The binder covers a mostly helical surface of the UPF0178 protein SAMN03080614_100113 from Proteinivoraceae, where greasy side chains mingle with polar and charged ones. Every structure here, and every gain, loss or tie, is a computed estimate rather than a measurement.

Target: MRILVDGDGCPKVVKSCCREIAKKYKLPLTFYTTLAHYSDLTDSQEDHVFLDCKDQSVDIKLVNDTQQGDIVITQDYGLASMVLAKGGNPLGVRGEIFTHDNIDNFLLIRHQNTKLRQAKLLKGGPAKYSNQDINKFRRNLLYLIANLTSNS

Starting minibinder: NKKEEKKKKIKKQIKGMIAAYRRIAKLAFKVFIMIKEQRKKVKKSGGKGKKEAKKELENDEEVFRGLKKTLKMIEQLLAFLKKQLKALQ

This is the structural model for those sequences.
């Protein structure tokens, strides 16, 4: 079991949480990022995959590397749907656990939110990333790790 | 043995990716139909109603572009997986 991170658009606090948990549970950790979004933080305990946008999409490399049982951190719903098809476990940066049963709702989220705002059932845009978001992310990452290792 | 287990894993991944392609293609078709109706609504709208209709259309066009991008990525990955499977023959 590994943790693979879509590094583009991933908050620094989420990346730090992944490093802490991967170290604590001795899990391989790999960050996938383009040269344009390269993180300044490097750790000898983690791997980085850097791709030139012209040759291959970072997203294609990440999905291609995904194996059954891997945990994949991403906020790209299309990428999450492909991870599910590979038998991986996609987790959003706000702690969303993506499943075969709920992924279509996320793929259509902009359409659904627009309709809710027009019906006045949803107000405002996305909230700023908060302490509640990182707490939920940490909790749900630990939940996935516990459930996926309970078979050993 | 390990060669046969590797073939089984790739076949399972191909099957799962084809199912994902079909599901996302159905979603993309639904969104395409919605966009056609929304373009008609924009043409008929005026004033503040037109601005709101254009925003709705822009959001759904972005959803459609995302679904098409995902479909293209699945096609590329399927081609790669099929090559891997053939190399194990």
């Amino acid at each position: 079991m590994r943790i693979l991170v879509d590094g583009d658009g991933c908050p620094k606090v989420v990346k730090s949480c992944c490093r802490e948990i991967a170290k604590k549970y001795k899990l391989p950790l790999t960050f996938y990022t383009t040269l344009a979004h390269y993180s300044d933080l490097t750790d000898s305990q983690e791997d980085h995959v850097f791709l030139d946008c012209k040759d291959q999409s970072v997203d294609i490399k990440l999905v291609n590397d995904t194996q059954q049982g891997d945990i994949v951190i991403t906020q790209d719903y299309g990428l999450a749907s492909m991870v599910l098809a590979k038998g991986g476990n996609p987790l959003g940066v706000r702690g969303e656990i993506f499943t075969h049963d709920n992924i279509d709702n996320f793929l259509l989220i902009r359409h659904q939110n627009t309709k809710l705002r027009q019906a006045k059932l949803l107000k405002g845009g996305p909230a700023k990333y908060s302490n509640q978001d990182i707490n939920k992310f940490r909790r749900n990452l630990l939940y996935l790790i516990a459930n996926l290792t309970s078979n050993s | 043995n390990k060669k046969e287990e590797k073939k089984k894993k790739i076949k399972k991944q191909i099957k799962g990716m084809i199912a994902a392609y079909r599901r996302i293609a159905k979603l993309a078709f639904k969104v395409f139909i919605m966009i056609k109706e929304q373009r008609k609504k924009v043409k008929k709208s005026g004033g503040k109603g037109k601005k709101e209709a254009k925003k709705e259309l822009e959001n759904d066009e972005e959803v459609f572009r995302g679904l098409k991008k995902t479909l293209k990525m699945i096609e590329q990955l399927l081609a790669f997986l099929k090559k891997q499977l053939k190399a194990l023959q």

Two binder helices meet this surface. Mutations always refer to the binder, and each mutant is made from, and compared with, the current lead, initially the starting design.

## Mutant 1: E56N

Binder Glu56, in the second helix, rests against target Thr114. Does predicted binding drop with E56N?

Yes, it drops. Asparagine keeps Thr114 and adds target Gln118, so the contacts do not explain the decline.

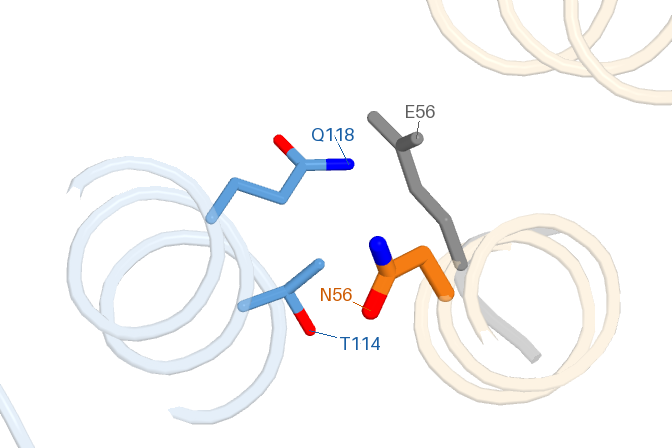
E56N beside target Thr114 and Gln118, with the old side chain gray, the new one orange and target residues blue. Here and below, any dashes link polar atoms that lie close in one sampled model; the text counts only contacts that most of the models share.

## Mutant 2: F80M

Binder Phe80, late in the second helix, leans on target Asn64. If built, would F80M be expected to outbind the current lead?

Probably not; they would be about even. Methionine touches target Ile60 and Asn64, suggesting that an aromatic ring is optional here.

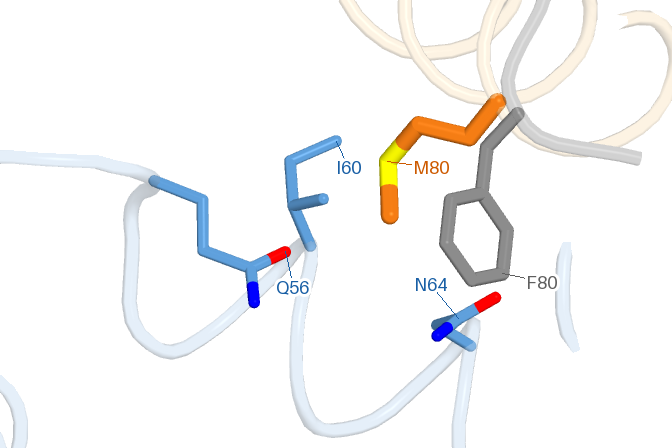
F80M with target Gln56, Ile60 and Asn64.

## Mutant 3: M73L

Binder Met73, in the second helix, nestles among target Asp59, Ile60 and Met82. What word describes the predicted effect of M73L on binding?

Collapse. No reliable bound arrangement emerges. Branched leucine may fit this particular interface less readily than flexible methionine, but no contacts are available to confirm that.

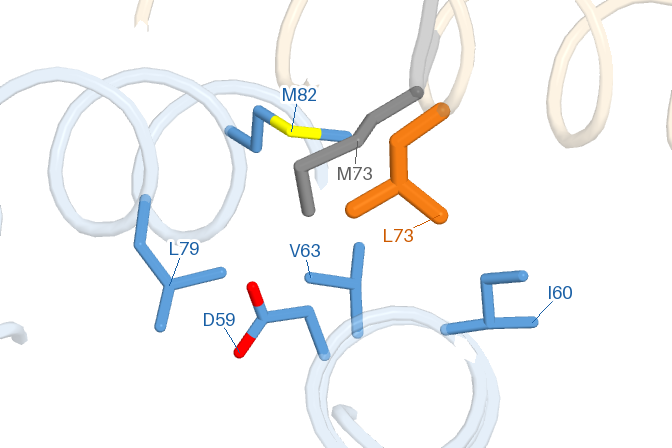
M73L with target Asp59, Ile60, Val63, Leu79 and Met82.

## Mutant 4: M34R and E62A

Binder Met34, in the first helix, contacts target His111, while binder Glu62, in the second, contacts target Arg110. True or false: M34R with E62A raises predicted affinity.

False; it goes down. Arg34 finds no lasting partner, and Ala62 only grazes target Asn113. Binder Glu56, Asn59 and Asp60 also lose contacts with target Thr114 or His111. This end seems to loosen, though neither mutation can be blamed individually.

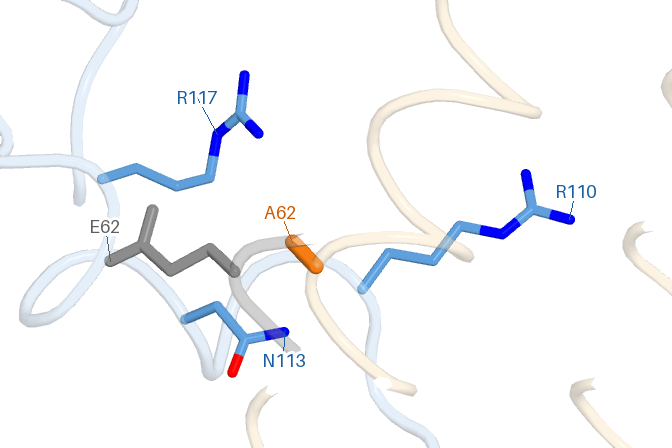
E62A with target Arg110, Asn113 and Arg117.

## Mutant 5: A20L

Binder Ala20, in the first helix, just brushes target Ala85. Does A20L weaken predicted binding?

No, binding climbs, and this mutant becomes the current lead. Leucine settles against target Ser81, Met82 and Ala85, probably filling space that alanine leaves empty. Nearby, binder Gln76 gains target Ile60, while binder Leu77 loses target Val63.

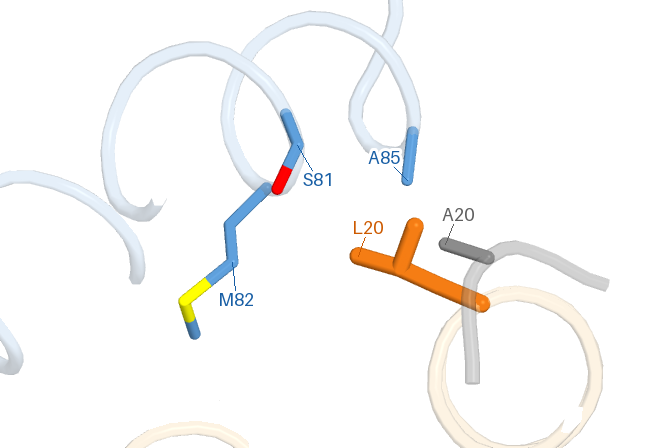
A20L with target Ser81, Met82 and Ala85.

## Mutant 6: L27S and I74Q

In the first helix, binder Leu27 lies against target Asp104; in the second, binder Ile74 meets target Met82. Would L27S with I74Q be predicted to beat the current lead?

No, it would fall far short, with no dependable model of the complex. Both mutations replace hydrophobic side chains with polar ones, and either could be responsible.

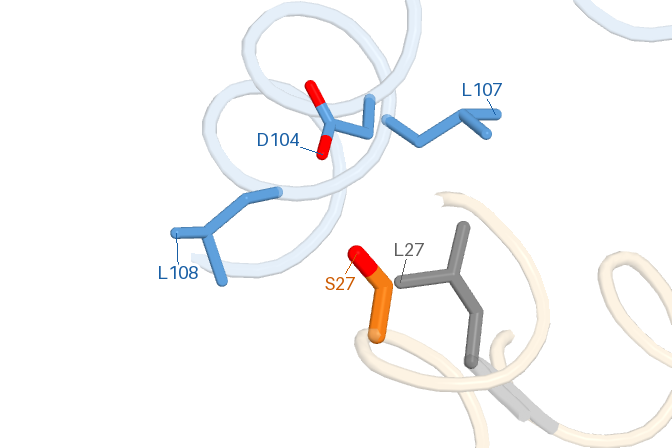
L27S with target Asp104, Leu107 and Leu108.

## Mutant 7: K69R

Binder Lys69, in the second helix, forms a salt bridge with target Asp76. What change in binding is predicted for K69R?

Negligible. Arginine bridges both target Asp59 and Asp76, but binder Glu56 loses target Thr114 and Gln118. Either positive side chain appears to suit this acidic spot.

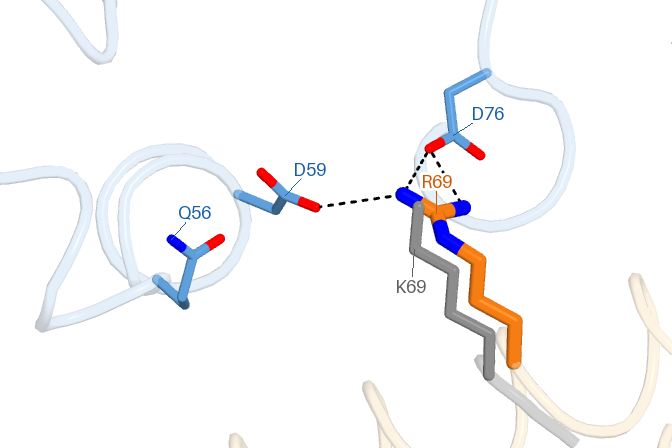
K69R with target Gln56, Asp59 and Asp76.

## Mutant 8: E62Y

Binder Glu62 lies alongside target Arg110. True or false: E62Y boosts computed affinity.

False; it stays about level. Tyrosine contacts the same arginine, suggesting that the negative charge is dispensable.

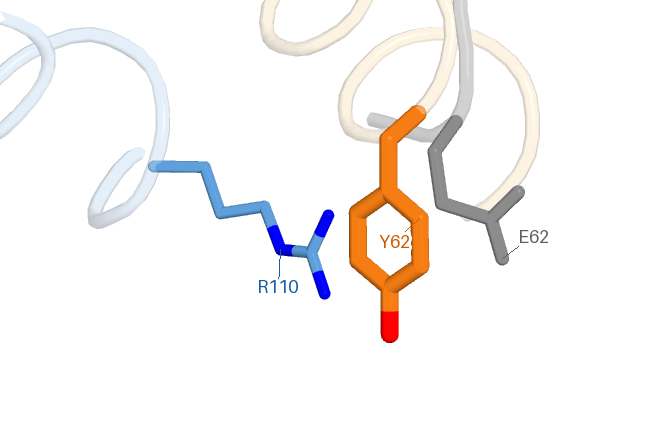
E62Y with target Arg110.

## Mutant 9: E56V and L67Q

Binder Glu56 touches target Thr114 and hydrogen-bonds to target Gln118; binder Leu67, midway along the second helix, meets target Leu107. Does modelled binding fall under E56V with L67Q?

Yes, steeply. Val56 touches Gln118 without the hydrogen bond, and Gln67 only skims target Leu107 and Leu108. Binder Leu27 gains those leucines, but binder Arg23, Glu62 and Val63 each lose a contact. A polar amide facing leucines is a plausible culprit, although the two mutations are not separated.

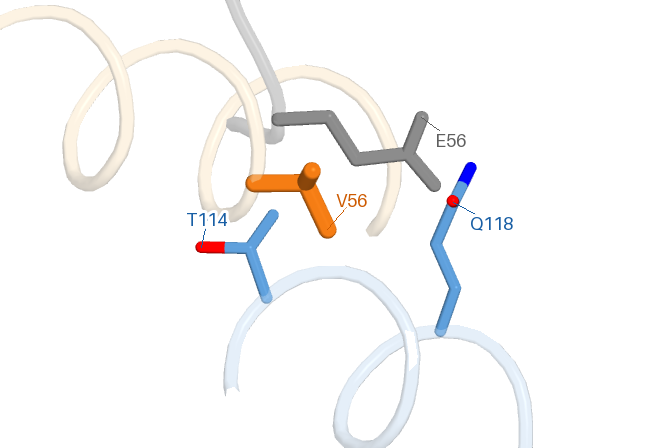
E56V with target Thr114 and Gln118.

## Mutant 10: L27A

Binder Leu27 contacts target Asp104, near target Leu107 and Leu108. Should we expect L27A to outbind the current lead?

No, it falls far behind, and no convincing complex forms. This mutation stands alone and remains nonpolar, so leucine's bulk probably matters.

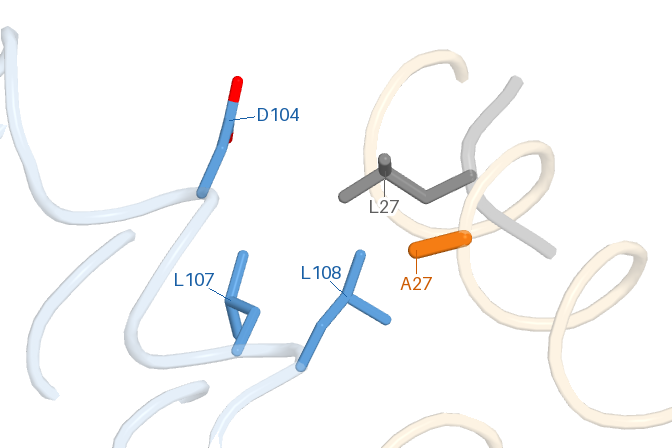
L27A with target Asp104, Leu107 and Leu108.

## Mutant 11: V63M

Binder Val63, in the second helix, sits against target Leu108 and Arg110. Which word sums up predicted binding after V63M?

Decline. Methionine adds target Ile109, and binder Leu27 gains Leu108, yet binder Glu56 and Asn59 lose hydrogen bonds and binder Asp60 leaves target His111. The longer side chain may push its neighbors away from the target.

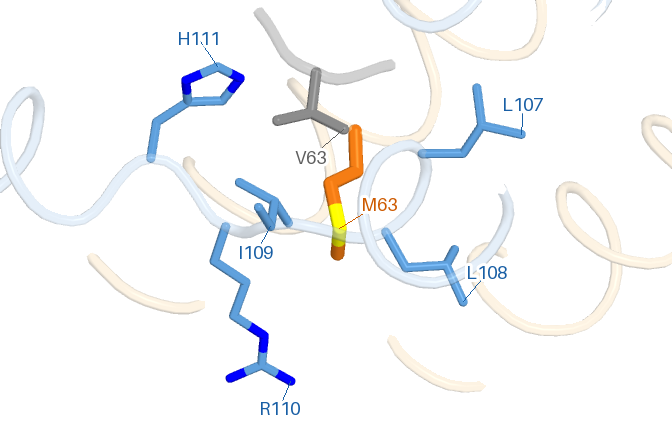
V63M with target Leu107, Leu108, Ile109, Arg110 and His111.

## Mutant 12: L27D

Binder Leu27 rests on target Asp104. True or false: L27D improves predicted affinity.

False; it plunges. The new aspartate sits close to Asp104, while binder Arg23 loses its hydrogen bond to the target His100 backbone and binder Glu56 loses its contacts. Charge repulsion probably compounds the loss of hydrophobic bulk shared by the serine and alanine versions.

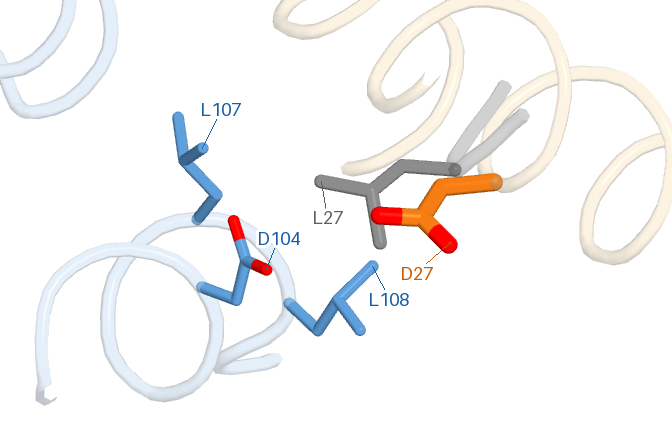
L27D with target Asp104, Leu107 and Leu108.

## Mutant 13: N59D and L77Y

In the second helix, binder Asn59 hydrogen-bonds to target Arg110 and Thr114, and binder Leu77 touches target Asn64 and Met82. Does N59D with L77Y lower predicted binding?

No, binding rises, and this becomes the current lead. Binder Asp59 keeps the Thr114 bond and lies against Arg110. Tyr77 spans target Ile60, Val63, Asn64 and Met82 and hydrogen-bonds to Asn64 and target Lys86, though binder Met17, Asp60 and Glu62 each shed a contact. A ring with a hydroxyl seems suited to this mixed patch, but the credit belongs to the pair.

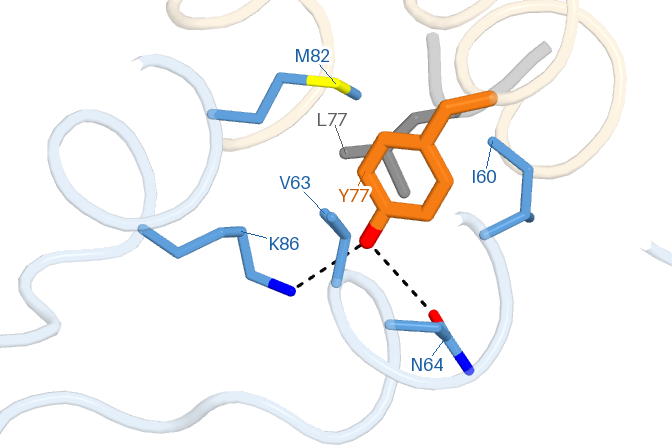
L77Y with target Ile60, Val63, Asn64, Met82 and Lys86.

## Mutant 14: M17H

Binder Met17, in the first helix, contacts target Met82 and Lys86. Is M17H predicted to surpass the current lead?

Probably not; they come out roughly even. Histidine keeps Lys86 and trades Met82 for target Ala85, apparently a fair exchange.

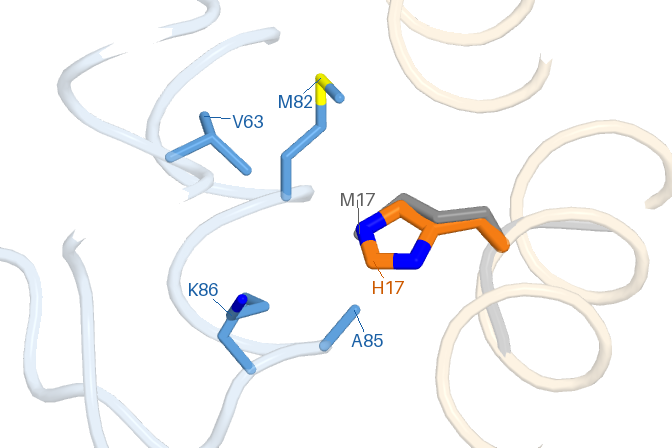
M17H with target Val63, Met82, Ala85 and Lys86.

## Mutant 15: E56S and M73L

Binder Glu56 now has no stable target partner, while binder Met73 touches target Asp59, Leu79 and Met82. How much does E56S with M73L change predicted binding?

Little. Ser56 hydrogen-bonds to target Gln118, Leu73 contacts target Asp59, Ile60 and Met82, and binder Asp60 and Glu62 regain target His111 and Arg110, respectively. Since M73L alone fails badly in the starting design, its cost seems to depend on context. Either E56S or the lead's accumulated mutations could cushion it.

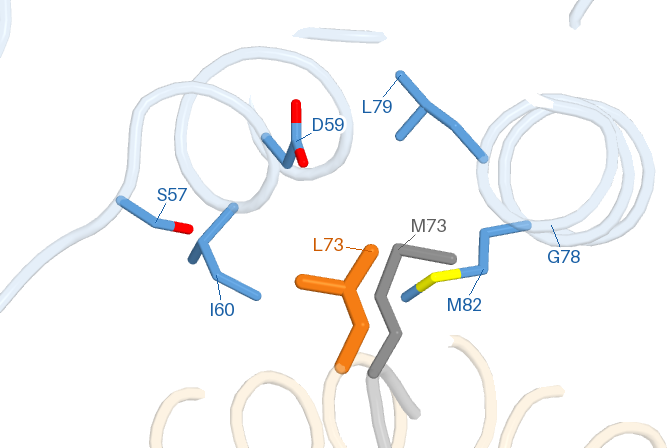
M73L with target Ser57, Asp59, Ile60, Gly78, Leu79 and Met82.

## Mutant 16: R23Q and E62D

Binder Arg23, in the first helix, forms a salt bridge with target Asp104 and a hydrogen bond with the target His100 backbone. Binder Glu62 touches target Asn113. True or false: R23Q with E62D increases modelled affinity.

False; it holds about steady. Gln23 retains only a hydrogen bond to Asp104, while Asp62 forms a salt bridge with target Arg110. The gain may offset the loss, or both may matter little.

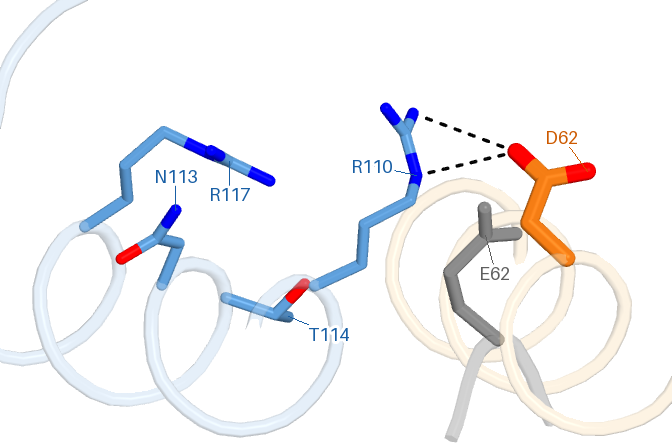
E62D with target Arg110, Asn113, Thr114 and Arg117.

## What the target wants

The best design is mutant 13, carrying A20L, N59D and L77Y. It has a confidently modelled interface and is predicted to bind far better than the starting design.

Final minibinder: NKKEEKKKKIKKQIKGMIALYRRIAKLAFKVFIMIKEQRKKVKKSGGKGKKEAKKELEDDEEVFRGLKKTLKMIEQYLAFLKKQLKALQ

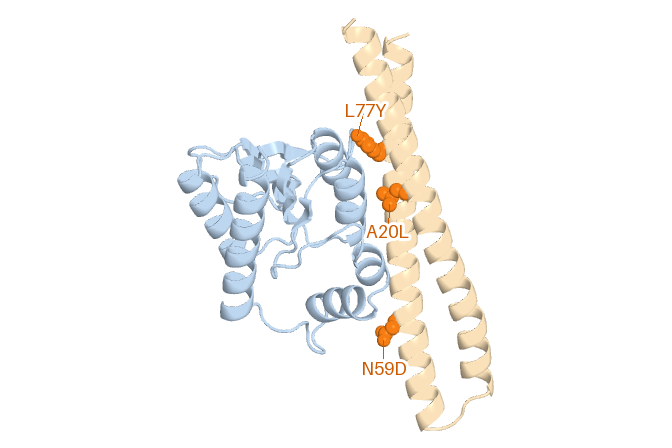
The final complex, with the target pale blue, the binder pale orange and side chains changed from the start shown as orange spheres.

The predictions favor hydrophobic packing in two areas. Around target Met82, binder Leu20 is a better fit than alanine, joined by Met73, Ile74 and the large, hydrogen-bonding Tyr77. Along target Asp104, Leu107 and Leu108, they favor bulky binder Leu27 and compact Val63, with Leu67 alongside.

Polar contacts complete the modelled interface: binder Arg23 and Lys69 face target Asp104 and Asp76, while binder Asp59 and Asp60 meet target Arg110. Support for Asp59 and Tyr77 comes only from their combination. Binder positions 17, 62, 69 and 80 tolerate some substitution without a predicted gain.

The predictions argue against small or acidic residues at binder position 27 and against methionine at 63. Leucine at 73 is risky, as are polar replacements at 67 and 74, although those two are tested only alongside other mutations.